Editing a minibinder against Arabidopsis homoarginine-6-hydroxylase

The starting design was a helical minibinder of 114 residues, modelled against homoarginine-6-hydroxylase 2-ODD-C23.2 from Arabidopsis thaliana. Its second helix lay across the target's surface loops, with help from the first and fourth. All structures and binding effects here, however plausible, were computed rather than measured.

Target sequence: MVIYHRKVVFTYVRAKRFYHFLNIEMVTDFKSLLPVIDISPLLAKCDDFDMAEDAGVVEVVGKLDRACRDVGFFYVIGHGISDDLINKVKEMTHQFFELPYEEKLKIKITPTAGYRGYQRIGVNFTSGKQDMHEAIDCYREFKQGKHGDIGKVLEGPNQWPGNPQEYKDLMEKYIKLCTDLSRNILRGISLALGGSPYEFEGKMLRDPFWVMRIIGYPGVNQENVIGCGAHTDYGLLTLINQDDDKTALQVKNVDGDWIPAIPIPGSFICNIGDMLTILSNGVYQSTLHKVINNSPKYRVCVAFFYETNFEAEVEPLDIFKEKHPRKETSQVAKRVVYGQHLINKVLTTFANLVENS

Starting binder: DERVKRLIERAEELLKEAEELIKNGDLEEAIKAAEWLLLEVKYLIFAARMLMEQGDLEAARRLLQLATELINLAQEIVDLALKLNPDSEEAKRLLEEVKKLIDRLEQLLEEIKN

Predicted starting complex, target first:
């Protein structure tokens, strides 16, 4: 009786081993509402010409498809980025945020710094509500003039902390690894949508912009403090590296319920964004999520946003319109210019920051 | 069909862009374009494999011929980059990729003959 029905087993189980398995399984089903995906088979084959036919890849692709159709959030394990690197990113970020306020201000956001740098606690708002966090905003660096007048706003280098001294080198290595990981996950997602592996590496997507928000949530002595208000991400894919010992991220599922994203050590939390929703012709929907802080302890979260090319005009990809047709043809006007959207958000965020300083 | 036409047009645009970068002496951007040429070659190979499985050998051959043009330009850029900086890890990586793609392309062209 491997248990066609959970009820039958519960009445007889005082046996230590069998009872433990049932209790663990029931607790796991209740506590983890987000799928956990081991992507190591995908990563092993993602550069191979025949990756689409590999049995391990096919299995991972199926899991990615189900996760992206359902909640749009999942844990990623087997990603090949060392625990030491993931933890050191958080440890050095803790060290920076522990510095005196005057030291952190040495890299403050200004227009002349390309809107890159440090933001103090309490100057960010999401949907009109104050976000109780501090942050460092970083963007992909690019040559002066590359993105025309629109991109001029973000020209210049990122402002990395000088203390800890190794911070810049660590974070640049981490960004490279996150970029490669995101690209490889997107090859799996491309297959899941019925395309070639490379549909998210076409002309407007193959030189991706990226955004990184390095976020510190101060400890609180109240319940339900908003660390970051409810939103969707606007890029393709987000990788979240957060402290393991506090649950603060909440995700809105397809039933409209807020569920906790309980940290799993050694994993990334991965979610899809608005541009992926558009590119997939609406097959995958970006997901509302928020950060609610109930902990007296300081919490760090490093969010990496994998985006389109800066100048991309984003619309549903032809192959996905063909494979996943929709009725609404007037929605073609949903063509989005990524870089303009980003700049508008950057300027709005900075205007609010100045007003509330 | 229309998918094959779109693939050819996309690859020809990329080829044209890469040639302009070399002509203007912008080697750093030309190396980046070489990487994108090789990515397009992978896409063309994938599409050619699908056409071969469908029995459309003429369309597959056209895509493989275009892939050969892209590889040749990419190799030219990589060879120049290595001549100018023999220690470039990016150029060394791209050279290895060129070799792998040439081998794969020759294999597929031989399969079409049989």
């Amino acid at each position: 009786m491997v248990i066609y029905h959970r009820k039958v087993v519960f009445t007889y189980v005082r046996a230590k081993r069998f009872y433990h398995f049932l209790n663990i399984e029931m607790v796991t089903d209740f506590k983890s509402l987000l799928p956990v995906i081991d992507i190591s088979p995908l990563l092993a084959k993602c550069d191979d010409f025949d990756m689409a036919e590999d049995a391990g890849v096919v299995e991972v692709v199926g899991k990615l498809d189900r996760a992206c159709r359902d909640v749009g959030f999942f844990y990623v394990i087997g990603h090949g980025i060392s625990d030491d690197l993931i933890n050191k990113v958080k440890e050095m970020t803790h060290q920076f945020f522990e510095l005196p306020y005057e030291e952190k201000l040495k890299i403050k956001i200004t227009p002349t710094a390309g809107y890159r740098g440090y933001q103090r606690i309490g100057v960010n708002f999401t949907s009109g509500k104050q976000d109780m966090h501090e942050a460092i905003d970083c963007y992909r660096e690019f040559k002066q003039g590359k993105h025309g007048d629109i991109g001029k706003v973000l020209e210049g280098p990122n402002q990395w902390p000088g203390n800890p001294q190794e911070y810049k080198d660590l974070m640049e290595k981490y960004i490279k690894l996150c970029t490669d990981l995101s690209r490889n996950i997107l090859r799996g997602i491309s297959l899941a949508l019925g395309g070639s592996p490379y549909e998210f590496e076409g002309k407007m997507l193959r030189d991706p912009f990226w955004v990184m928000r390095i976020i510190g949530y101060p400890g609180v002595n109240q319940e339900n403090v908003i660390g970051c208000g409810a939103h969707t991400d606007y890029g393709l894919l987000t990788l979240i590296n957060q402290d393991d010992d506090k649950t603060a991220l909440q995700v809105k599922n397809v039933d409209g319920d807020w569920i906790p994203a309980i940290p799993i050590p050694g994993s990334f939390i991965c979610n899809i964004g608005d541009m992926l929703t558009i590119l997939s012709n609406g097959v995958y929907q970006s997901t509302l999520h928020k950060v609610i802080n109930n902990s007296p302890k300081y919490r760090v979260c490093v969010a990496f946003f994998y985006e389109t090319n800066f100048e991309a005009e984003v619309e549903p990809l032809d192959i996905f319109k063909e494979k996943h047709p929709r009725k609404e043809t007037s929605q073609v006007a949903k063509r989005v210019v990524y870089g303009q959207h980003l700049i508008n958000k950057v300027l709005t965020t900075f205007a609010n920051l100045v007003e509330n300083s | 069909d229309e998918r094959v036409k779109r693939l050819i047009e996309r690859a020809e645009e990329l080829l044209k862009e890469a040639e302009e970068l070399i002509k203007n002496g912008d080697l750093e951007e030309a190396i980046k374009a070489a990487e994108w040429l090789l990515l397009e070659v992978k896409y063309l190979i994938f599409a050619a494999r699908m056409l071969m499985e469908q029995g459309d050998l003429e369309a597959a051959r056209r895509l493989l011929q275009l892939a050969t043009e892209l590889i040749n330009l990419a190799q030219e850029i990589v060879d120049l980059a290595l001549k100018l900086n023999p220690d470039s890890e990016e150029a060394k990586r791209l050279l290895e990729e060129v070799k792998k793609l040439i081998d794969r392309l020759e294999q597929l062209l031989e399969e079409i003959k049989n």

On binder helix 2, W36, L39, Y43 and F46 covered the target loop running from S196 to D207. On helix 1, binder R6 formed a salt bridge with target E322, while E13 and E17 met the target's basic patch of K203 and R206. Binder L101 and R104, on helix 4, rested against target F49. Each trial edited the best binder so far, called the parent.

Trial 1 changed R to Y at position 10, E to L at position 13 and A to L at position 47. Only E13 had a steady contact, a salt bridge to target K203. Predicted affinity stayed about level, and the parent was kept. Y10 lay against target K203 and R206, hydrogen bonding to the latter, L13 leaned on K203, and L47 found no partner. The added packing may have merely offset the lost charge pair.

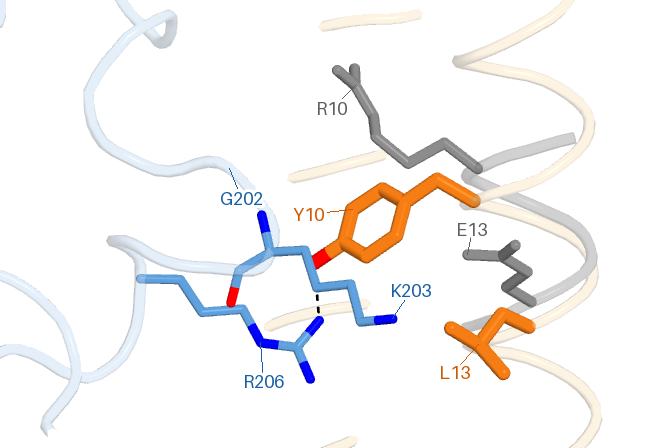
R to Y at position 10 and E to L at position 13, with old side chains gray, new ones orange, and target G202, K203 and R206 blue. Dashes in these pictures mark polar contacts in a single prediction; the text follows the consensus of the predictions, so the two can differ.

Trial 2 changed E to W at position 17 and F to G at position 46. E17 had paired with target K203 and R206, and F46 had covered target S196 and P197. The variant was predicted to bind worse and was dropped. The binder sat differently, with W17 on target R206 and G46 just grazing target F49. Glycine removes the ring and tends to weaken helices, a plausible cause, though neither edit was tried alone.

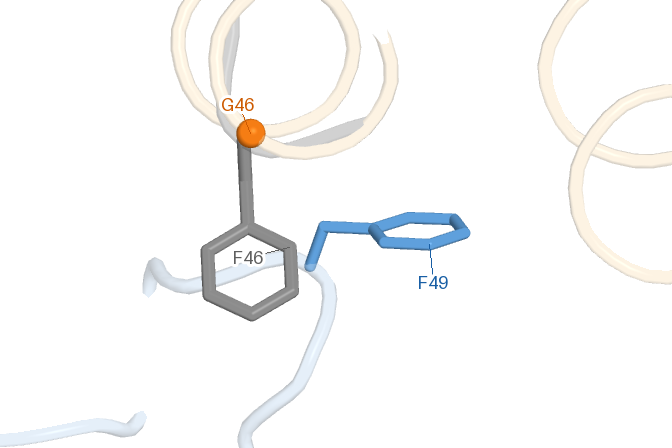
F to G at position 46 near target F49, with the old binder laid onto the new pose.

Trial 3 changed R to F at position 10 and A to L at position 47, where neither old residue had a steady contact. Predicted affinity fell slightly, so the parent stayed. F10 touched target K203, and L47 again went unused. Binder E17 lost its salt bridge to target R206, which perhaps outweighed the new packing.

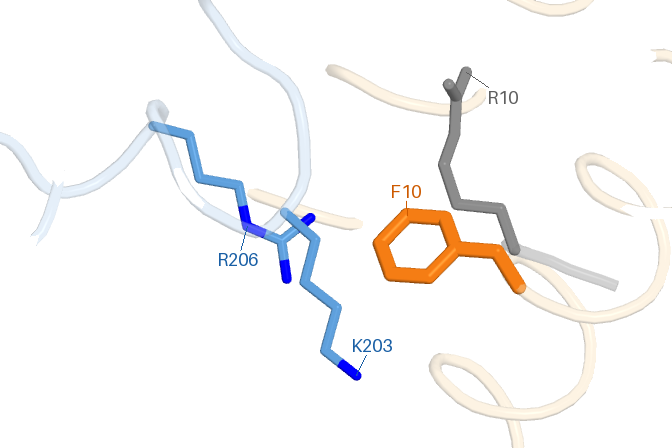
R to F at position 10, with target K203 and R206.

Trial 4 changed R to I at position 10, E to Y at position 17 and A to L at position 47. Of these, only E17 had engaged the target, at K203 and R206. Predicted binding was about the same, and the edits were set aside. I10 met target K203, while Y17 and L47 held nothing. New salt bridges from binder E29, K32 and E40 to target K143, D207 and R206, respectively, may have compensated.

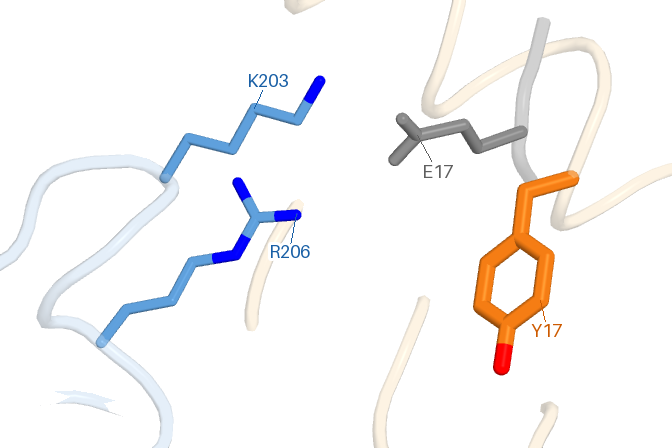
E to Y at position 17, with target K203 and R206.

Trial 5 changed R to F at position 10 and E to M at position 40, neither previously in steady contact. The pair was predicted to destabilize the complex severely and was discarded. The binder could not be placed reliably, so no contacts explain the result. Since F10 had cost little in trial 3, suspicion falls on M40 or on the combination.

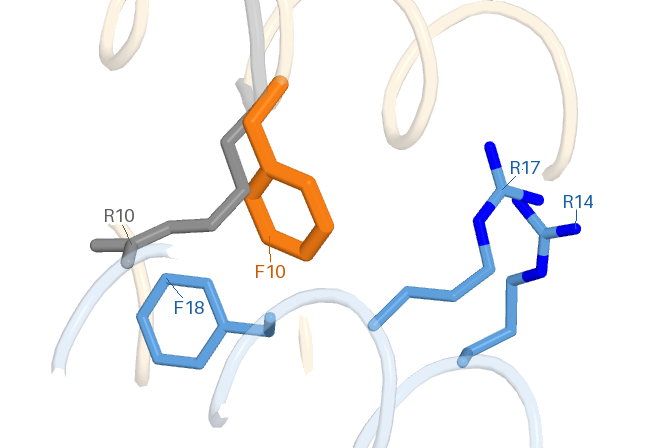
R to F at position 10, with target R14, R17 and F18 and the old binder laid onto the new pose.

Trial 6 changed R to A at position 3, R to A at position 10 and A to Y at position 47. R3 had brushed target I319 and E322, and the others had no lasting partner. This design was predicted to bind better and became the parent. Neither alanine made a steady contact, but Y47 packed against target S196 and I319 and hydrogen bonded to E199. Binder R6, E13 and Y43 also gained packing. Tyrosine offers reach and a hydroxyl that leucine lacked, making it a likely contributor, though its effect was not isolated.

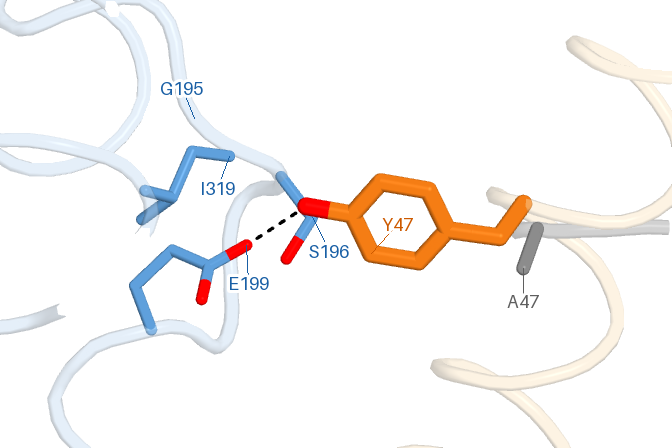
A to Y at position 47, with target G195, S196, E199 and I319.

Trial 7 changed W to D at position 36 and R to K at position 49. W36 had lain on target R206 and D207, and R49 had paired with target D50 and E53. Predicted affinity fell, and the parent stood. K49 preserved those salt bridges, while D36 bonded to target R206 but no longer covered D207. Binder E17 also lost its pairing with R206. A small acid was probably a poor substitute for the broad ring, although the lysine may share the blame.

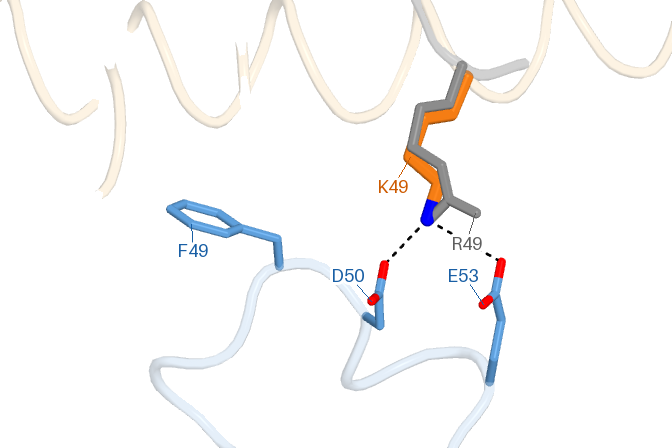
R to K at position 49, with target F49, D50 and E53.

Trial 8 changed A to R at position 3, restoring the original residue, and L to A at position 101. A3 had been out of contact, and L101 had touched target F49. Predicted affinity rose, and both edits were carried forward. R3 now rested on target I319 and formed a salt bridge with E322. A101 still touched target F49, joined by binder K42 and I45. The charge pair may have helped, as may a smaller side chain that let helix 2 approach that ring.

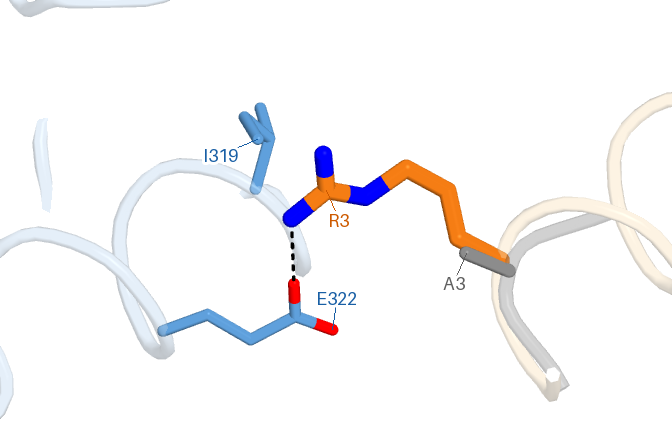
A to R at position 3, with target I319 and E322.

Trial 9 changed I to L at position 22, which had no steady contact, and L to I at position 39, which sat on target Y198 and E201. The edits were predicted to stabilize the complex and were kept. L22 stayed out of contact and I39 had the same partners, but binder L14 now reached target R206 and binder W36 hydrogen bonded to its backbone. An unfavorable approach of binder K42 to target R187 also disappeared. The altered branching may have subtly reseated the helices.

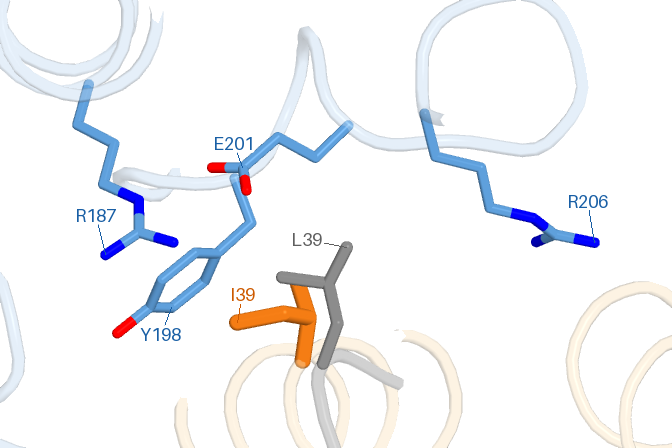
L to I at position 39, with target R187, Y198, E201 and R206.

Trial 10 changed E to D at position 40, where the glutamate had only grazed target R206. The variant was predicted to bind worse and was rejected. D40 formed a salt bridge with R206, but binder R3 lost its own to target E322, and binder R6 and E13 lost packing. Engaging the shorter acid may have drawn helix 1 out of its favored position.

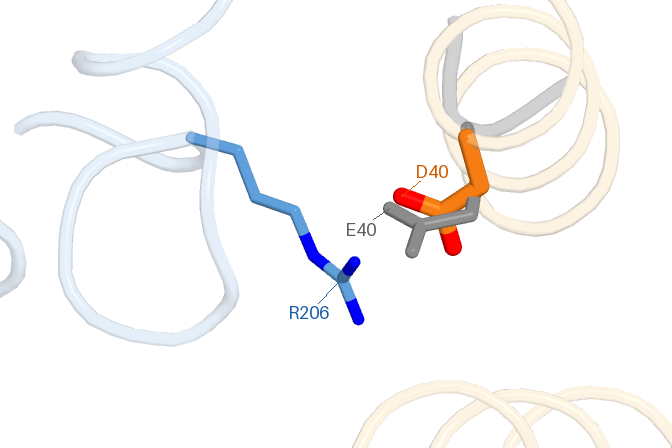
E to D at position 40, with target R206.

Trial 11 changed E to R at position 12, which had no steady target partner. Predicted affinity was essentially unchanged, and the parent remained. R12 made no contact either, which probably explains why a charge reversal was tolerated.

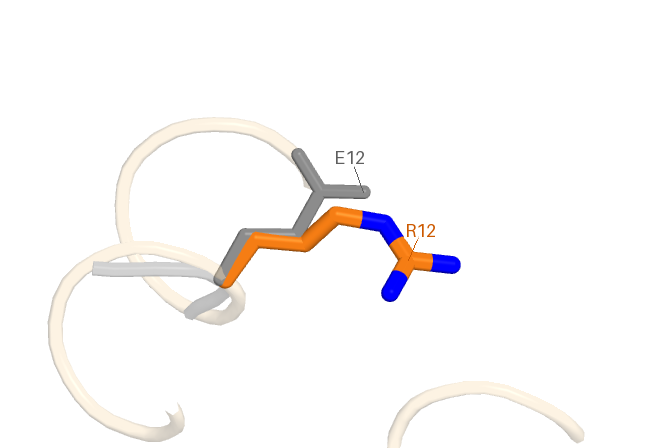
E to R at position 12, with no target residue close enough to draw.

Trial 12 changed E to Q at position 13 and K to N at position 42. E13 had paired with target K203, while K42 had hydrogen bonded to the backbone of target D47 and lain against F49 and Y198. Predicted affinity fell, so neither edit was kept. Q13 held K203 through packing and a hydrogen bond, and N42 still touched the rings but missed D47. Lost charge, shorter reach or both could account for the drop.

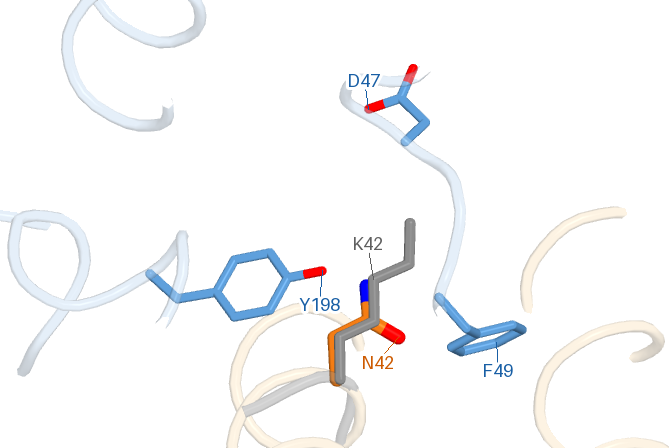
K to N at position 42, with target D47, F49 and Y198.

Trial 13 changed I to F at position 45, which had rested on target F49. The variant was predicted to bind about as well, and the parent was retained. F45 touched the same ring, as binder K100 now did, while binder A101 lost it. The extra bulk seemed only to redistribute the packing.

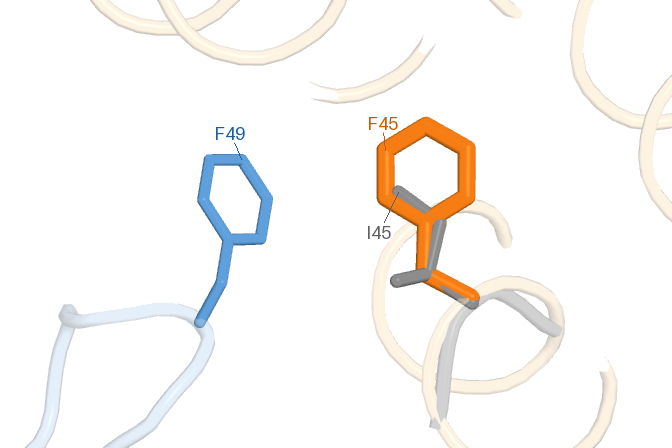
I to F at position 45, with target F49.

Trial 14 changed A to R at position 10, where alanine had no steady contact. Predicted binding held about even, so alanine stayed. R10 hydrogen bonded to the backbone of target E201 but came near the like charge of target R206, and binder Y43 lost its hold on target E199. These effects plausibly cancelled.

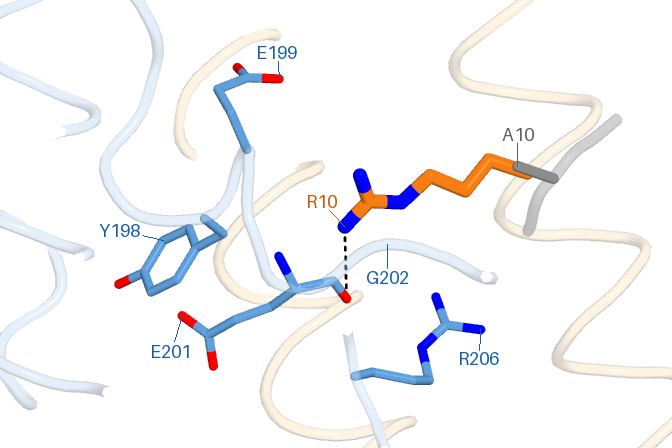
A to R at position 10, with target Y198, E199, E201, G202 and R206.

The best design came from trial 9 and was predicted to bind far better than the start, from which it differed by A10, L22, I39, Y47 and A101.

Final binder: DERVKRLIEAAEELLKEAEELLKNGDLEEAIKAAEWLLIEVKYLIFYARMLMEQGDLEAARRLLQLATELINLAQEIVDLALKLNPDSEEAKRLLEEVKKAIDRLEQLLEEIKN

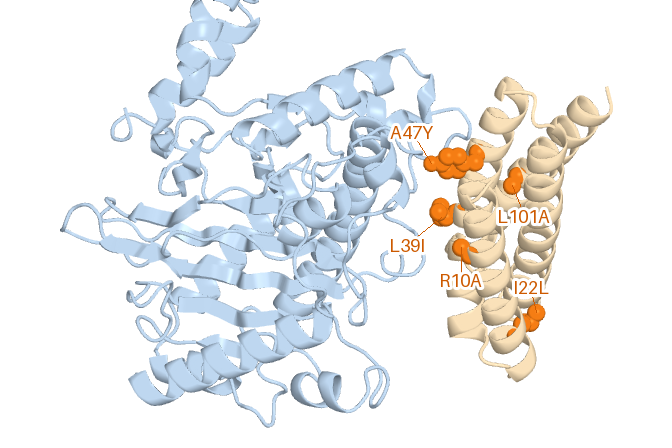
The whole final complex, with the target pale blue, the binder pale orange and side chains that differ from the start as orange spheres.

For this target, the predictions favor an aromatic face on binder helix 2. That means W36 over target R206 and D207, F46 over target S196 and P197, and tyrosines at positions 43 and 47 offering hydroxyls to target E199, with a branched aliphatic residue at position 39 against target Y198. Around target F49, they favor a long lysine at position 42, a hydrophobic residue at 45 and possibly a small one at 101.

The favored charges complement the surrounding surface: binder R3 and R6 toward target E322, binder E13 and E17 toward target K203 and R206, and binder R49 toward target D50 and E53. Variants that removed the rings at 36 or 46, neutralized 13 and 42 together, or replaced binder E40 were all predicted to bind worse, and those with large hydrophobic residues at position 10 gained nothing. A new salt bridge did not raise predicted affinity when established contacts were lost in exchange.